# An antibody Fv against a PerC family transcriptional regulator

The starting design was an antibody Fv whose loops lay across a largely helical surface of a PerC family transcriptional regulator. Every structure and every change in binding described here was predicted by computation, and none was measured.

Target sequence: MTDFEKEVALAKRLERSYLWRRAARQWLAVIDIVPDAQERLRDALIARREQCISYGNCFCGEYGGISEARIIEQ

Starting design: VH: EVQLVQSGAEVKKPGASVKVSCKASGYTFTGDAIHWVRQAPGQGLEWIGGIIPGSDDIIYRRKFQGRVTMTADTSTSTVYMELSSLRSEDTAVYYCARDDSPRTGFDYWGQGTLVTVSS VL: DVQVTQSPSSLSASVGDRVTITCRSSESLGISFVHSMLSWYLHKPGKAPQLLIYEASKRASGVPDRFSGSGSGTDFTLTISSLQPEDFATYYCQQQRSYPLTFGQGTKVEIK

The two are predicted to dock like this:
């Protein structure tokens, strides 16, 4: 797997573990290695990161037990 | 274009095994989940389990644990589901389906593989 | 395990009718009112299931706008605003909030 494919796979693995804030940080790492010329791909990845941020904010703001589960996966 | 193409129909006797393939194209095979879902005659959809190609992440529904094996071959972008110790109640159409996130549902499905188990 | 239960099990309707199908989860599927991991599928005999709605209310790509989803927490609804002949199918809800992933028992929509 390429470095890009490895970073994408890690971000998706974090999403499936419901570690939304960690997934958002990992999507930022993915975005950082995409050339600026690939504008459509960068925009899609930015949108995906924003979705992860939105989910992570909902977990932290509304459900204390859910927040603890995410900490455990760290 | 994302496509999932499954192997053809199978007829098996009770006690045998079946191995169904699902060849993926049009997306990055590693990192997205492939799920297996079946529908027995007159019944609803039943999730069997899922695998994330390129990782050790495999989950089986408990009722199939011990009889089902899911594998992936990244060189051919193909997932396999093997079901052993077949019974007549395993007669069903078996589907593979992709998701790229737990948020988004199963957005692409294979055409289905009819597995018939009869004496 | 999280169970999802659909109502009704079947219905008959005419072309042009408004159709409503409900899905009730044994546990909350959302973190908040905005984020529910509940999907709806259309399934016709001899064809693969087709994703209609994800995240309770978002239409999948290429799905006509007569299909809409709503609800949060434990109670969800699929609405077909004006039934078309091609909408004659069985509809399933599905949760992805926790393993095992589970489908509703299905709702068969028959045309009169």

Numbering is sequential along each chain and follows no antibody scheme. Binder residues carry the prefix VH or VL, and residues without one belong to the target.

VH faced a charged region. VH D32, VH D57, VH D99 and VH D100 formed salt bridges with K12, R13, R16 and R48 respectively, while VH P102 rested against E15, R16, Y18 and W20. VL covered a more hydrophobic patch made of Y18, W20, Y55, C58 and F59. Each step applied one or more swaps to the best design so far, called the parent, and was judged against it.

## The CDR loops over the target's helices

Step 1, VH T30→I + VH D32→E + VL H35→I, was predicted to be deleterious, and the starting design remained the parent. VH T30 had touched M1, VH D32 had paired with K12, and VL H35 had hydrogen-bonded to S54 while lying against Y55 and C58. Glutamate keeps the charge but reaches farther, and isoleucine cannot replace a histidine's hydrogen bond. The variant could not be placed reliably, however, so the cause stayed open.

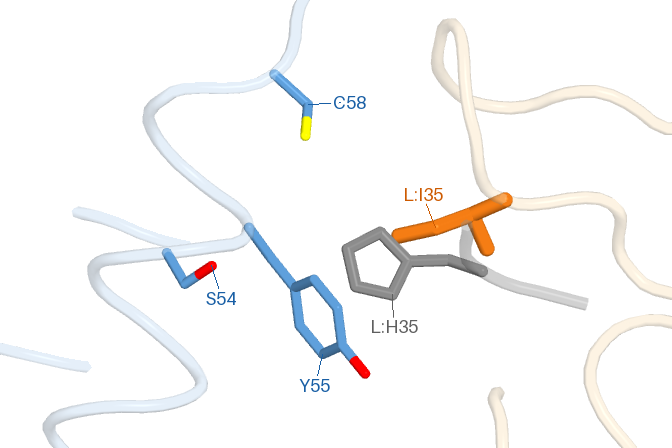
VL H35→I beside S54, Y55 and C58, with the old side chain in gray, the new one in orange and target residues in blue. Only one of the repeated predictions is pictured each time, with dashes for its possible hydrogen bonds; the text follows the consensus of the predictions, so the two can differ.

In step 2, VH G31→I + VH I52→L was predicted to stabilize the complex and became the parent. The glycine had only grazed the target's first helix, whereas VH I31 packed against E5, V8 and A9, plausibly filling space left empty. At VH 52, contact moved from R16 to R13. Elsewhere, VH D100 gained a salt bridge to K12 and VH R103 lost its hydrogen bond to Q51. This step alone could not divide the credit.

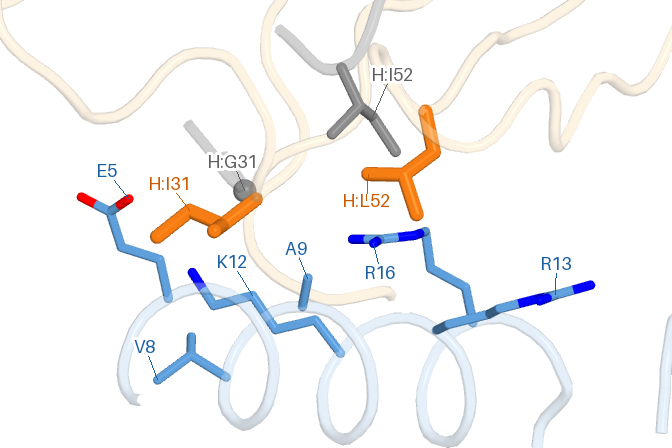
VH G31→I + VH I52→L with E5, V8, A9, K12, R13 and R16.

Step 3 combined VH T30→L + VH D99→Y + VL M37→F and was predicted to be beneficial, so all three swaps were carried forward. In the parent, VH D99 had been left with little contact to R16. The tyrosine lay against that arginine and made a backbone hydrogen bond with it, and aromatic rings generally suit arginine's flat, charged end. VH L30 still touched M1, and VL F37 met W20, Y55 and F59 as the methionine had. VH T28 gained a hydrogen bond to E5, although CDR-H3 gave up some contact with R48 and W20.

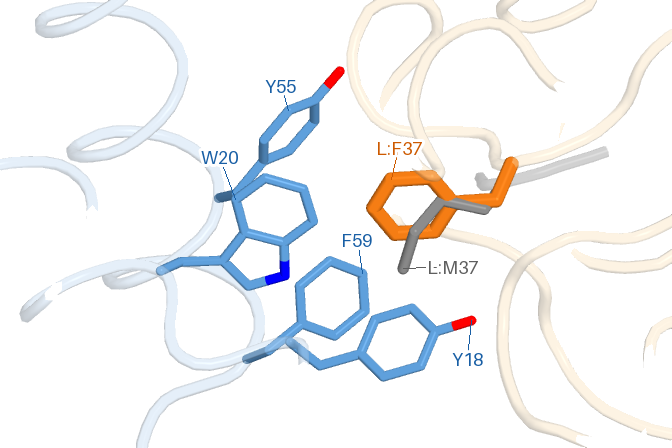
VL M37→F among Y18, W20, Y55 and F59.

The lone swap of step 4, VH D56→G, was predicted to destabilize the complex greatly and was discarded. The aspartate had hydrogen-bonded to Q74 at the target's C terminus, and the glycine found no lasting partner. The binder shifted, bringing VH I58 against Q74 and breaking the bond between VH T28 and E5. Both the missing side chain and a more flexible CDR-H2 may have contributed.

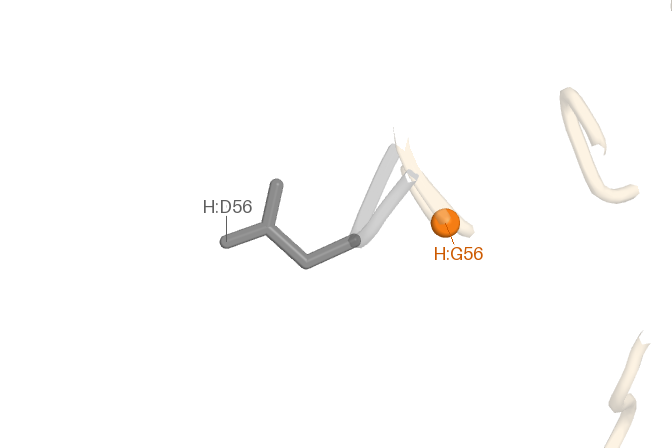
VH D56→G, with the parent laid onto the new pose and no target residue near enough to be drawn.

Step 5, the reversion VH L30→T, was predicted to be neutral, and the parent kept its leucine. Either side chain rested on M1, which suggested that the larger hydrophobic group added little there.

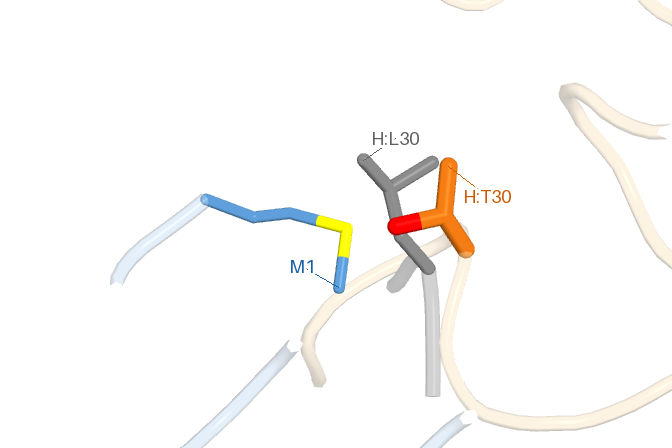
VH L30→T next to M1.

## CDR-H3, CDR-L3 and the surrounding loops

For step 6, VH D57→I + VL V34→L + VL Y99→L, the predicted effect was strongly deleterious, and the parent stood. VH D57 had formed a salt bridge with R13. VL Y99 had hydrogen-bonded to the backbone of R16 and leaned on Y18 and E68, while VL V34 had only brushed Y55. Aliphatic side chains cannot supply those polar bonds, a plausible cost, but no dependable binding arrangement emerged to confirm it.

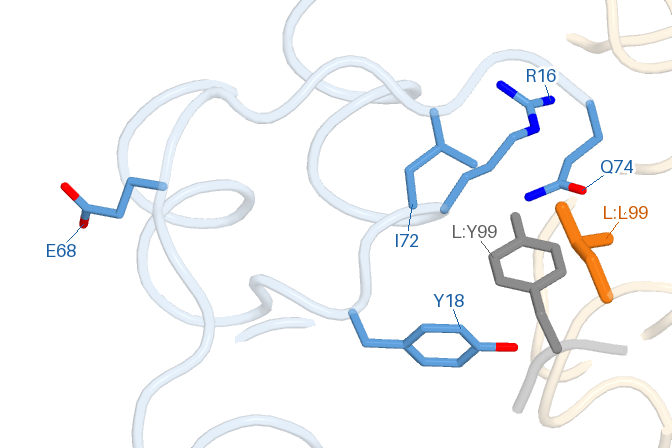
VL Y99→L with R16, Y18, E68, I72 and Q74.

Step 7, VH D100→A + VH R103→H + VL G30→S, was predicted to destabilize the complex severely and was dropped. VH D100 had bridged K12 and R48, VH R103 had lain on Y55, and VL G30 had scarcely reached F59. The variant's position on the target was uncertain. Removing a carboxylate from between basic residues seemed a likely cost, though that swap was not isolated.

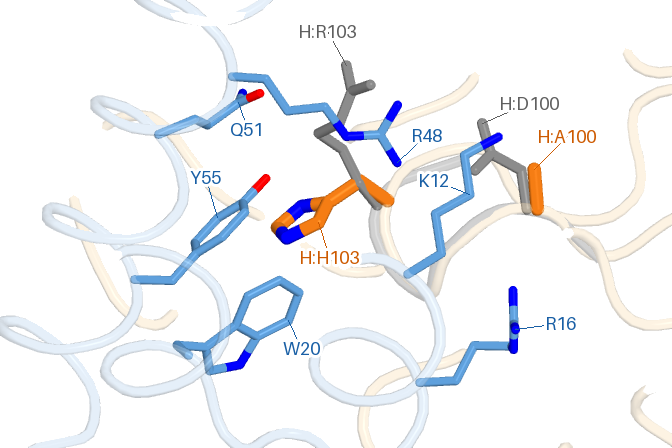
VH D100→A + VH R103→H, laid onto the parent's pose, with K12, R16, W20, R48, Q51 and Y55.

On its own, VL Q96→D in step 8 was predicted to be strongly deleterious, so the glutamine stayed. It had shared a backbone hydrogen bond with Y18, and the variant gave no trustworthy pose. That contact hardly explained so large an effect, although a shorter, charged side chain may have disturbed CDR-L3 beside the aromatic patch.

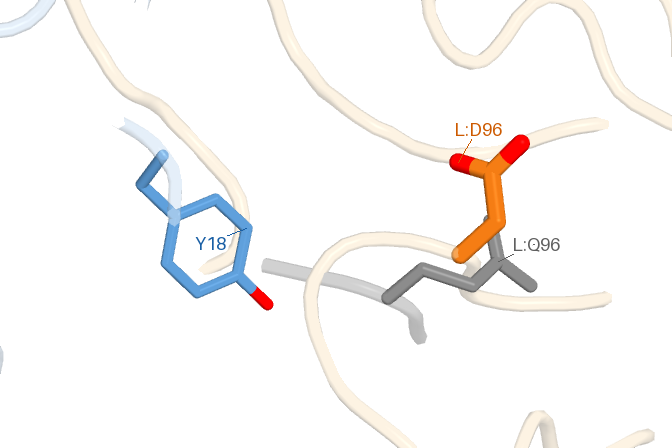
VL Q96→D beside Y18.

Step 9 paired VH I58→L + VH R103→H, was predicted to destabilize the complex, and was not kept. VH I58 had lightly touched I71, and the leucine made no consistent contact. The histidine removed a positive charge near R48, kept Y55, and added contact with W20 and Q51 and a hydrogen bond to E15. These changes looked mostly favorable, so the contacts did not account for the result.

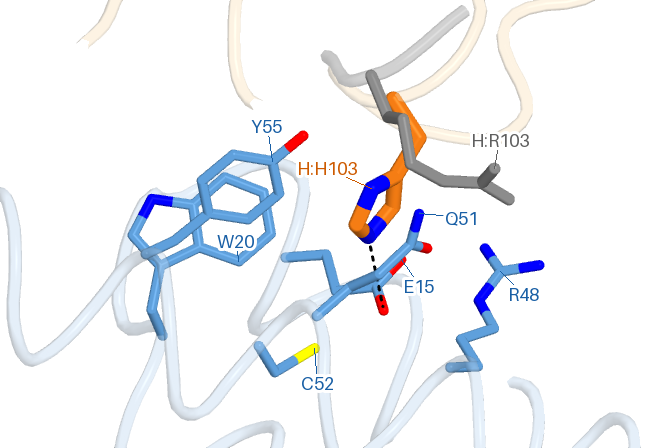
VH R103→H with E15, W20, R48, Q51, C52 and Y55.

The reversion VH I31→G in step 10 was predicted to be highly deleterious, and the isoleucine was retained. It had covered E5, V8, A9 and K12, whereas glycine offered only a backbone hydrogen bond with R16. The binder moved, VH Y99 lost its hydrogen bond to R16, and VL R97 lost its salt bridge to E62. This step isolated VH 31 and suggested that its packing helped hold the whole Fv in register.

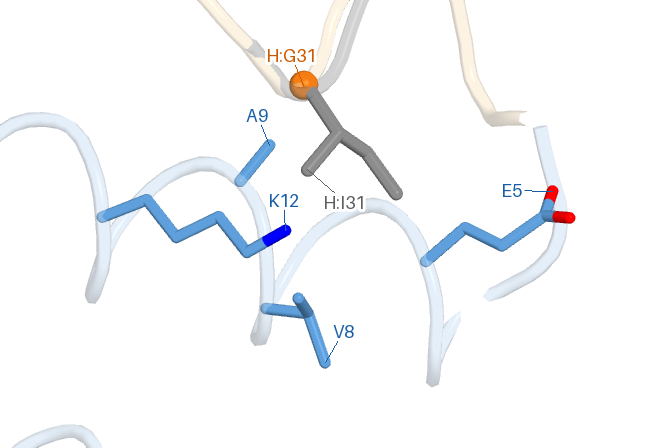
VH I31→G against E5, V8, A9 and K12.

With VH Y99→D + VL R97→K, step 11 was predicted to destabilize the complex greatly, leaving the parent unchanged. The first swap removed the ring from R16. The second altered an arginine that had lain on F59 and paired with E62, and lysine keeps the charge without the flat guanidinium group. No reliable placement was found, and either swap could have been responsible.

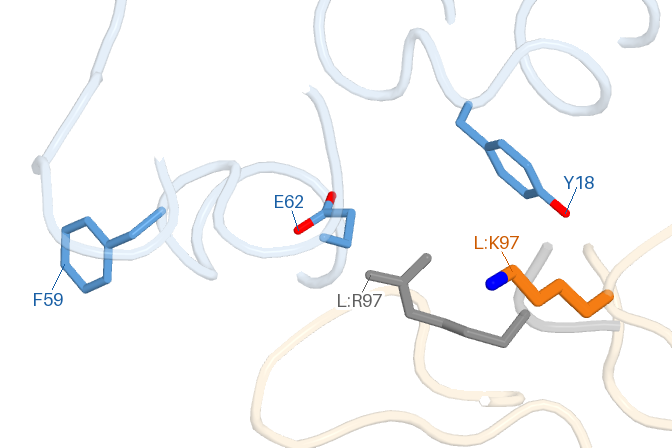
VL R97→K near Y18, F59 and E62.

## CDR-L1 and the aromatic patch

Step 12, VL H35→P + VL R97→W, was predicted to be strongly deleterious and was set aside. The proline gave up the histidine's hold on S54 and C58 and only skimmed Y55. The tryptophan could not pair with E62 and, despite its size, hardly met Y18 or F59. As the binder shifted, VL F37 left F59 and VL E55 lost its hydrogen bond to Y55, so VL appeared to loosen across the patch.

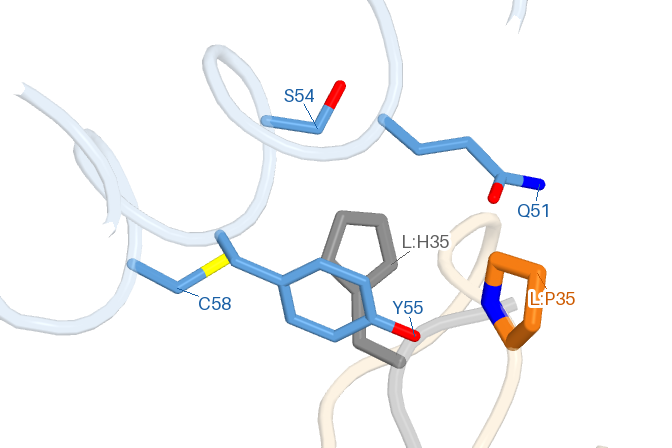
VL H35→P with Q51, S54, Y55 and C58.

In step 13, the reversion VL F37→M was predicted to be beneficial and gave the new parent. Methionine kept Y55 and F59 but no longer packed against W20, and VH T28 lost its hydrogen bond to E5. The contacts therefore did not explain the gain, though a flexible side chain may fit among these rings with less strain. Together with step 5, this pointed to VH D99→Y as the likely source of the benefit in step 3.

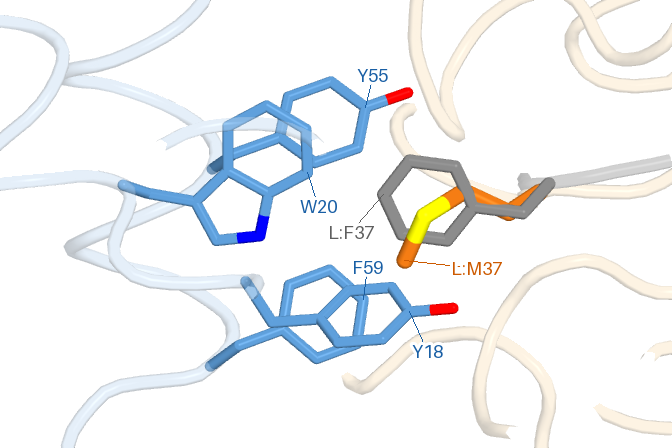
VL F37→M among Y18, W20, Y55 and F59.

## The loops around R13, R16 and Y55

Step 14, VH L30→T + VH L52→E, was predicted to stabilize the complex, and both swaps were carried forward. VH 30 stayed on M1. The leucine at VH 52 had touched R13, whereas the glutamate lay along both R13 and R16 and formed a salt bridge with R16. VH D32 also gained a salt bridge to R16. Since VH L30→T had been neutral in an earlier parent, the gain probably came from placing an acid beside these arginines.

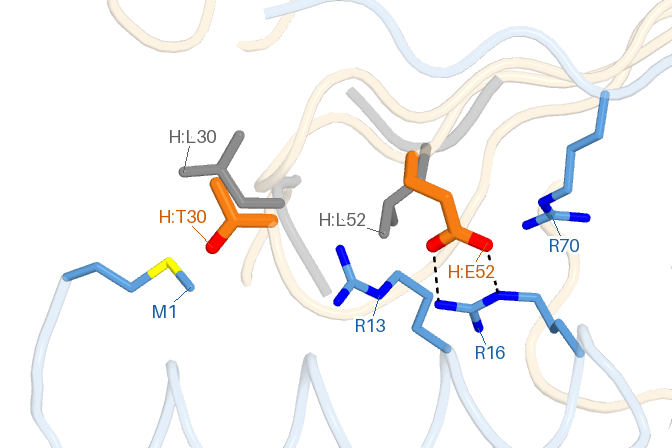
VH L30→T + VH L52→E with M1, R13, R16 and R70.

Taken alone in step 15, VL H35→P was predicted to be neutral, and the parent kept its histidine. The proline lost the hydrogen bond to S54 but met Q51 and made a backbone hydrogen bond with Y55, perhaps in compensation. Contacts of VH R103 with W20 and VL V34 with Y55 also lapsed. The result cast suspicion on VL R97→W in step 12, although the parent had changed in between.

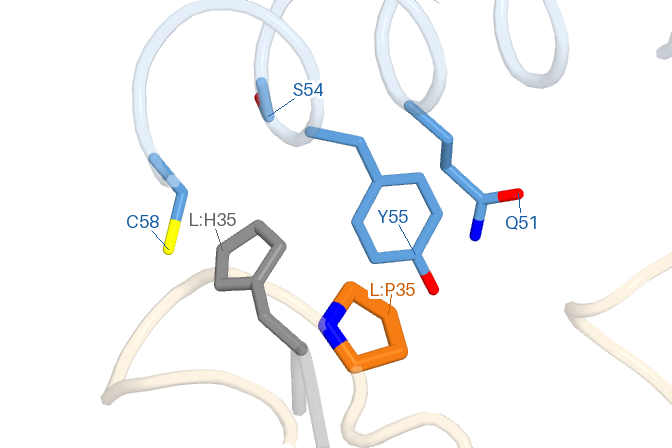
VL H35→P beside Q51, S54, Y55 and C58.

The predicted effect of VH A33→L in step 16 was deleterious, so the alanine stayed. Both side chains touched R16, but with leucine present VH I31 lost its backbone hydrogen bond to R16, and VH E52 no longer packed against R13 or R16. A new backbone hydrogen bond between VH D100 and R48 did not make up the difference. The larger residue probably crowded its neighbors around R16.

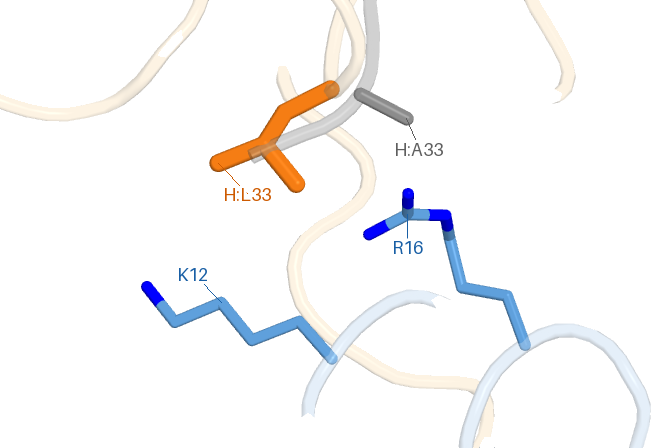
VH A33→L near K12 and R16, with the parent laid onto the new pose.

Step 17, VH D57→P + VL L29→H + VL G30→L, was predicted to destabilize the complex and was not adopted. The proline still touched R13 but could not form the aspartate's salt bridge, and both VL positions lost their faint contact with F59. The pose changed, separating VL I31 from C58 and breaking the bonds from VH D32 to R16 and from VL V34 to Y55. Lost charge pairing and altered loop shapes were both plausible causes.

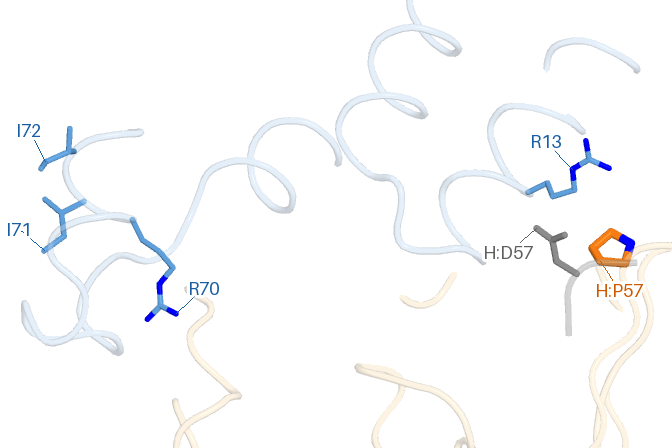
VH D57→P with R13, R70, I71 and I72.

In step 18, VH I31→V + VH Y99→F + VL Y99→R was predicted to be neutral, and the parent was retained. Valine kept V8 and A9 but not E5. Phenylalanine met R16 as the tyrosine had, suggesting that the ring at VH 99 mattered more than its hydroxyl. VL R99 preserved the hydrogen bond to the backbone of R16 while trading contacts with Y18 and G65 to S67 for one with I71. Gains and losses among the swaps may have cancelled.

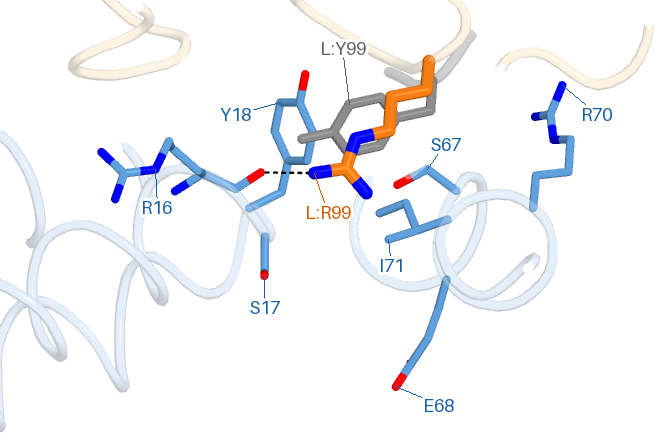
VL Y99→R with R16, S17, Y18, S67, E68, R70 and I71.

## The whole interface

The best design was the one from step 14. It differed from the start by VH G31→I + VH I52→E + VH D99→Y, had a confidently modelled interface, and was predicted to form a far more stable complex.

Final design: VH: EVQLVQSGAEVKKPGASVKVSCKASGYTFTIDAIHWVRQAPGQGLEWIGGIEPGSDDIIYRRKFQGRVTMTADTSTSTVYMELSSLRSEDTAVYYCARYDSPRTGFDYWGQGTLVTVSS VL: DVQVTQSPSSLSASVGDRVTITCRSSESLGISFVHSMLSWYLHKPGKAPQLLIYEASKRASGVPDRFSGSGSGTDFTLTISSLQPEDFATYYCQQQRSYPLTFGQGTKVEIK

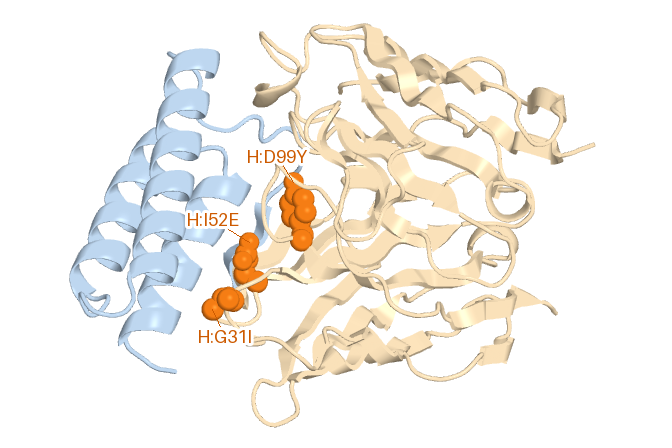
The whole final complex, with the target in pale blue, the binder in pale orange and the side chains that differ from the start as orange spheres.

On the target's first helix, the predictions favored a branched hydrophobic residue at VH 31 against V8 and A9, the preference with the most direct support. Around R16 they favored an aromatic ring at VH 99, glutamate at VH 52 and a small residue at VH 33. The best design also kept aspartates at VH 32, VH 57 and VH 100, facing K12, R13, R16 and R48, although these were only ever replaced alongside other swaps.

On the aromatic patch, the predictions favored methionine over phenylalanine at VL 37, glutamine over aspartate at VL 96, and probably arginine at VL 97 to reach F59 and E62. VL 99 appeared to need a side chain able to hydrogen-bond to the backbone of R16. There was some freedom at VH 30, which accepted threonine or leucine, and at VL 35, which accepted proline as a lone swap.

The predictions weighed against glycine at VH 31 or VH 56, extra bulk at VH 33, aspartate at VL 96, and combinations that stripped acidic side chains from the target's basic face.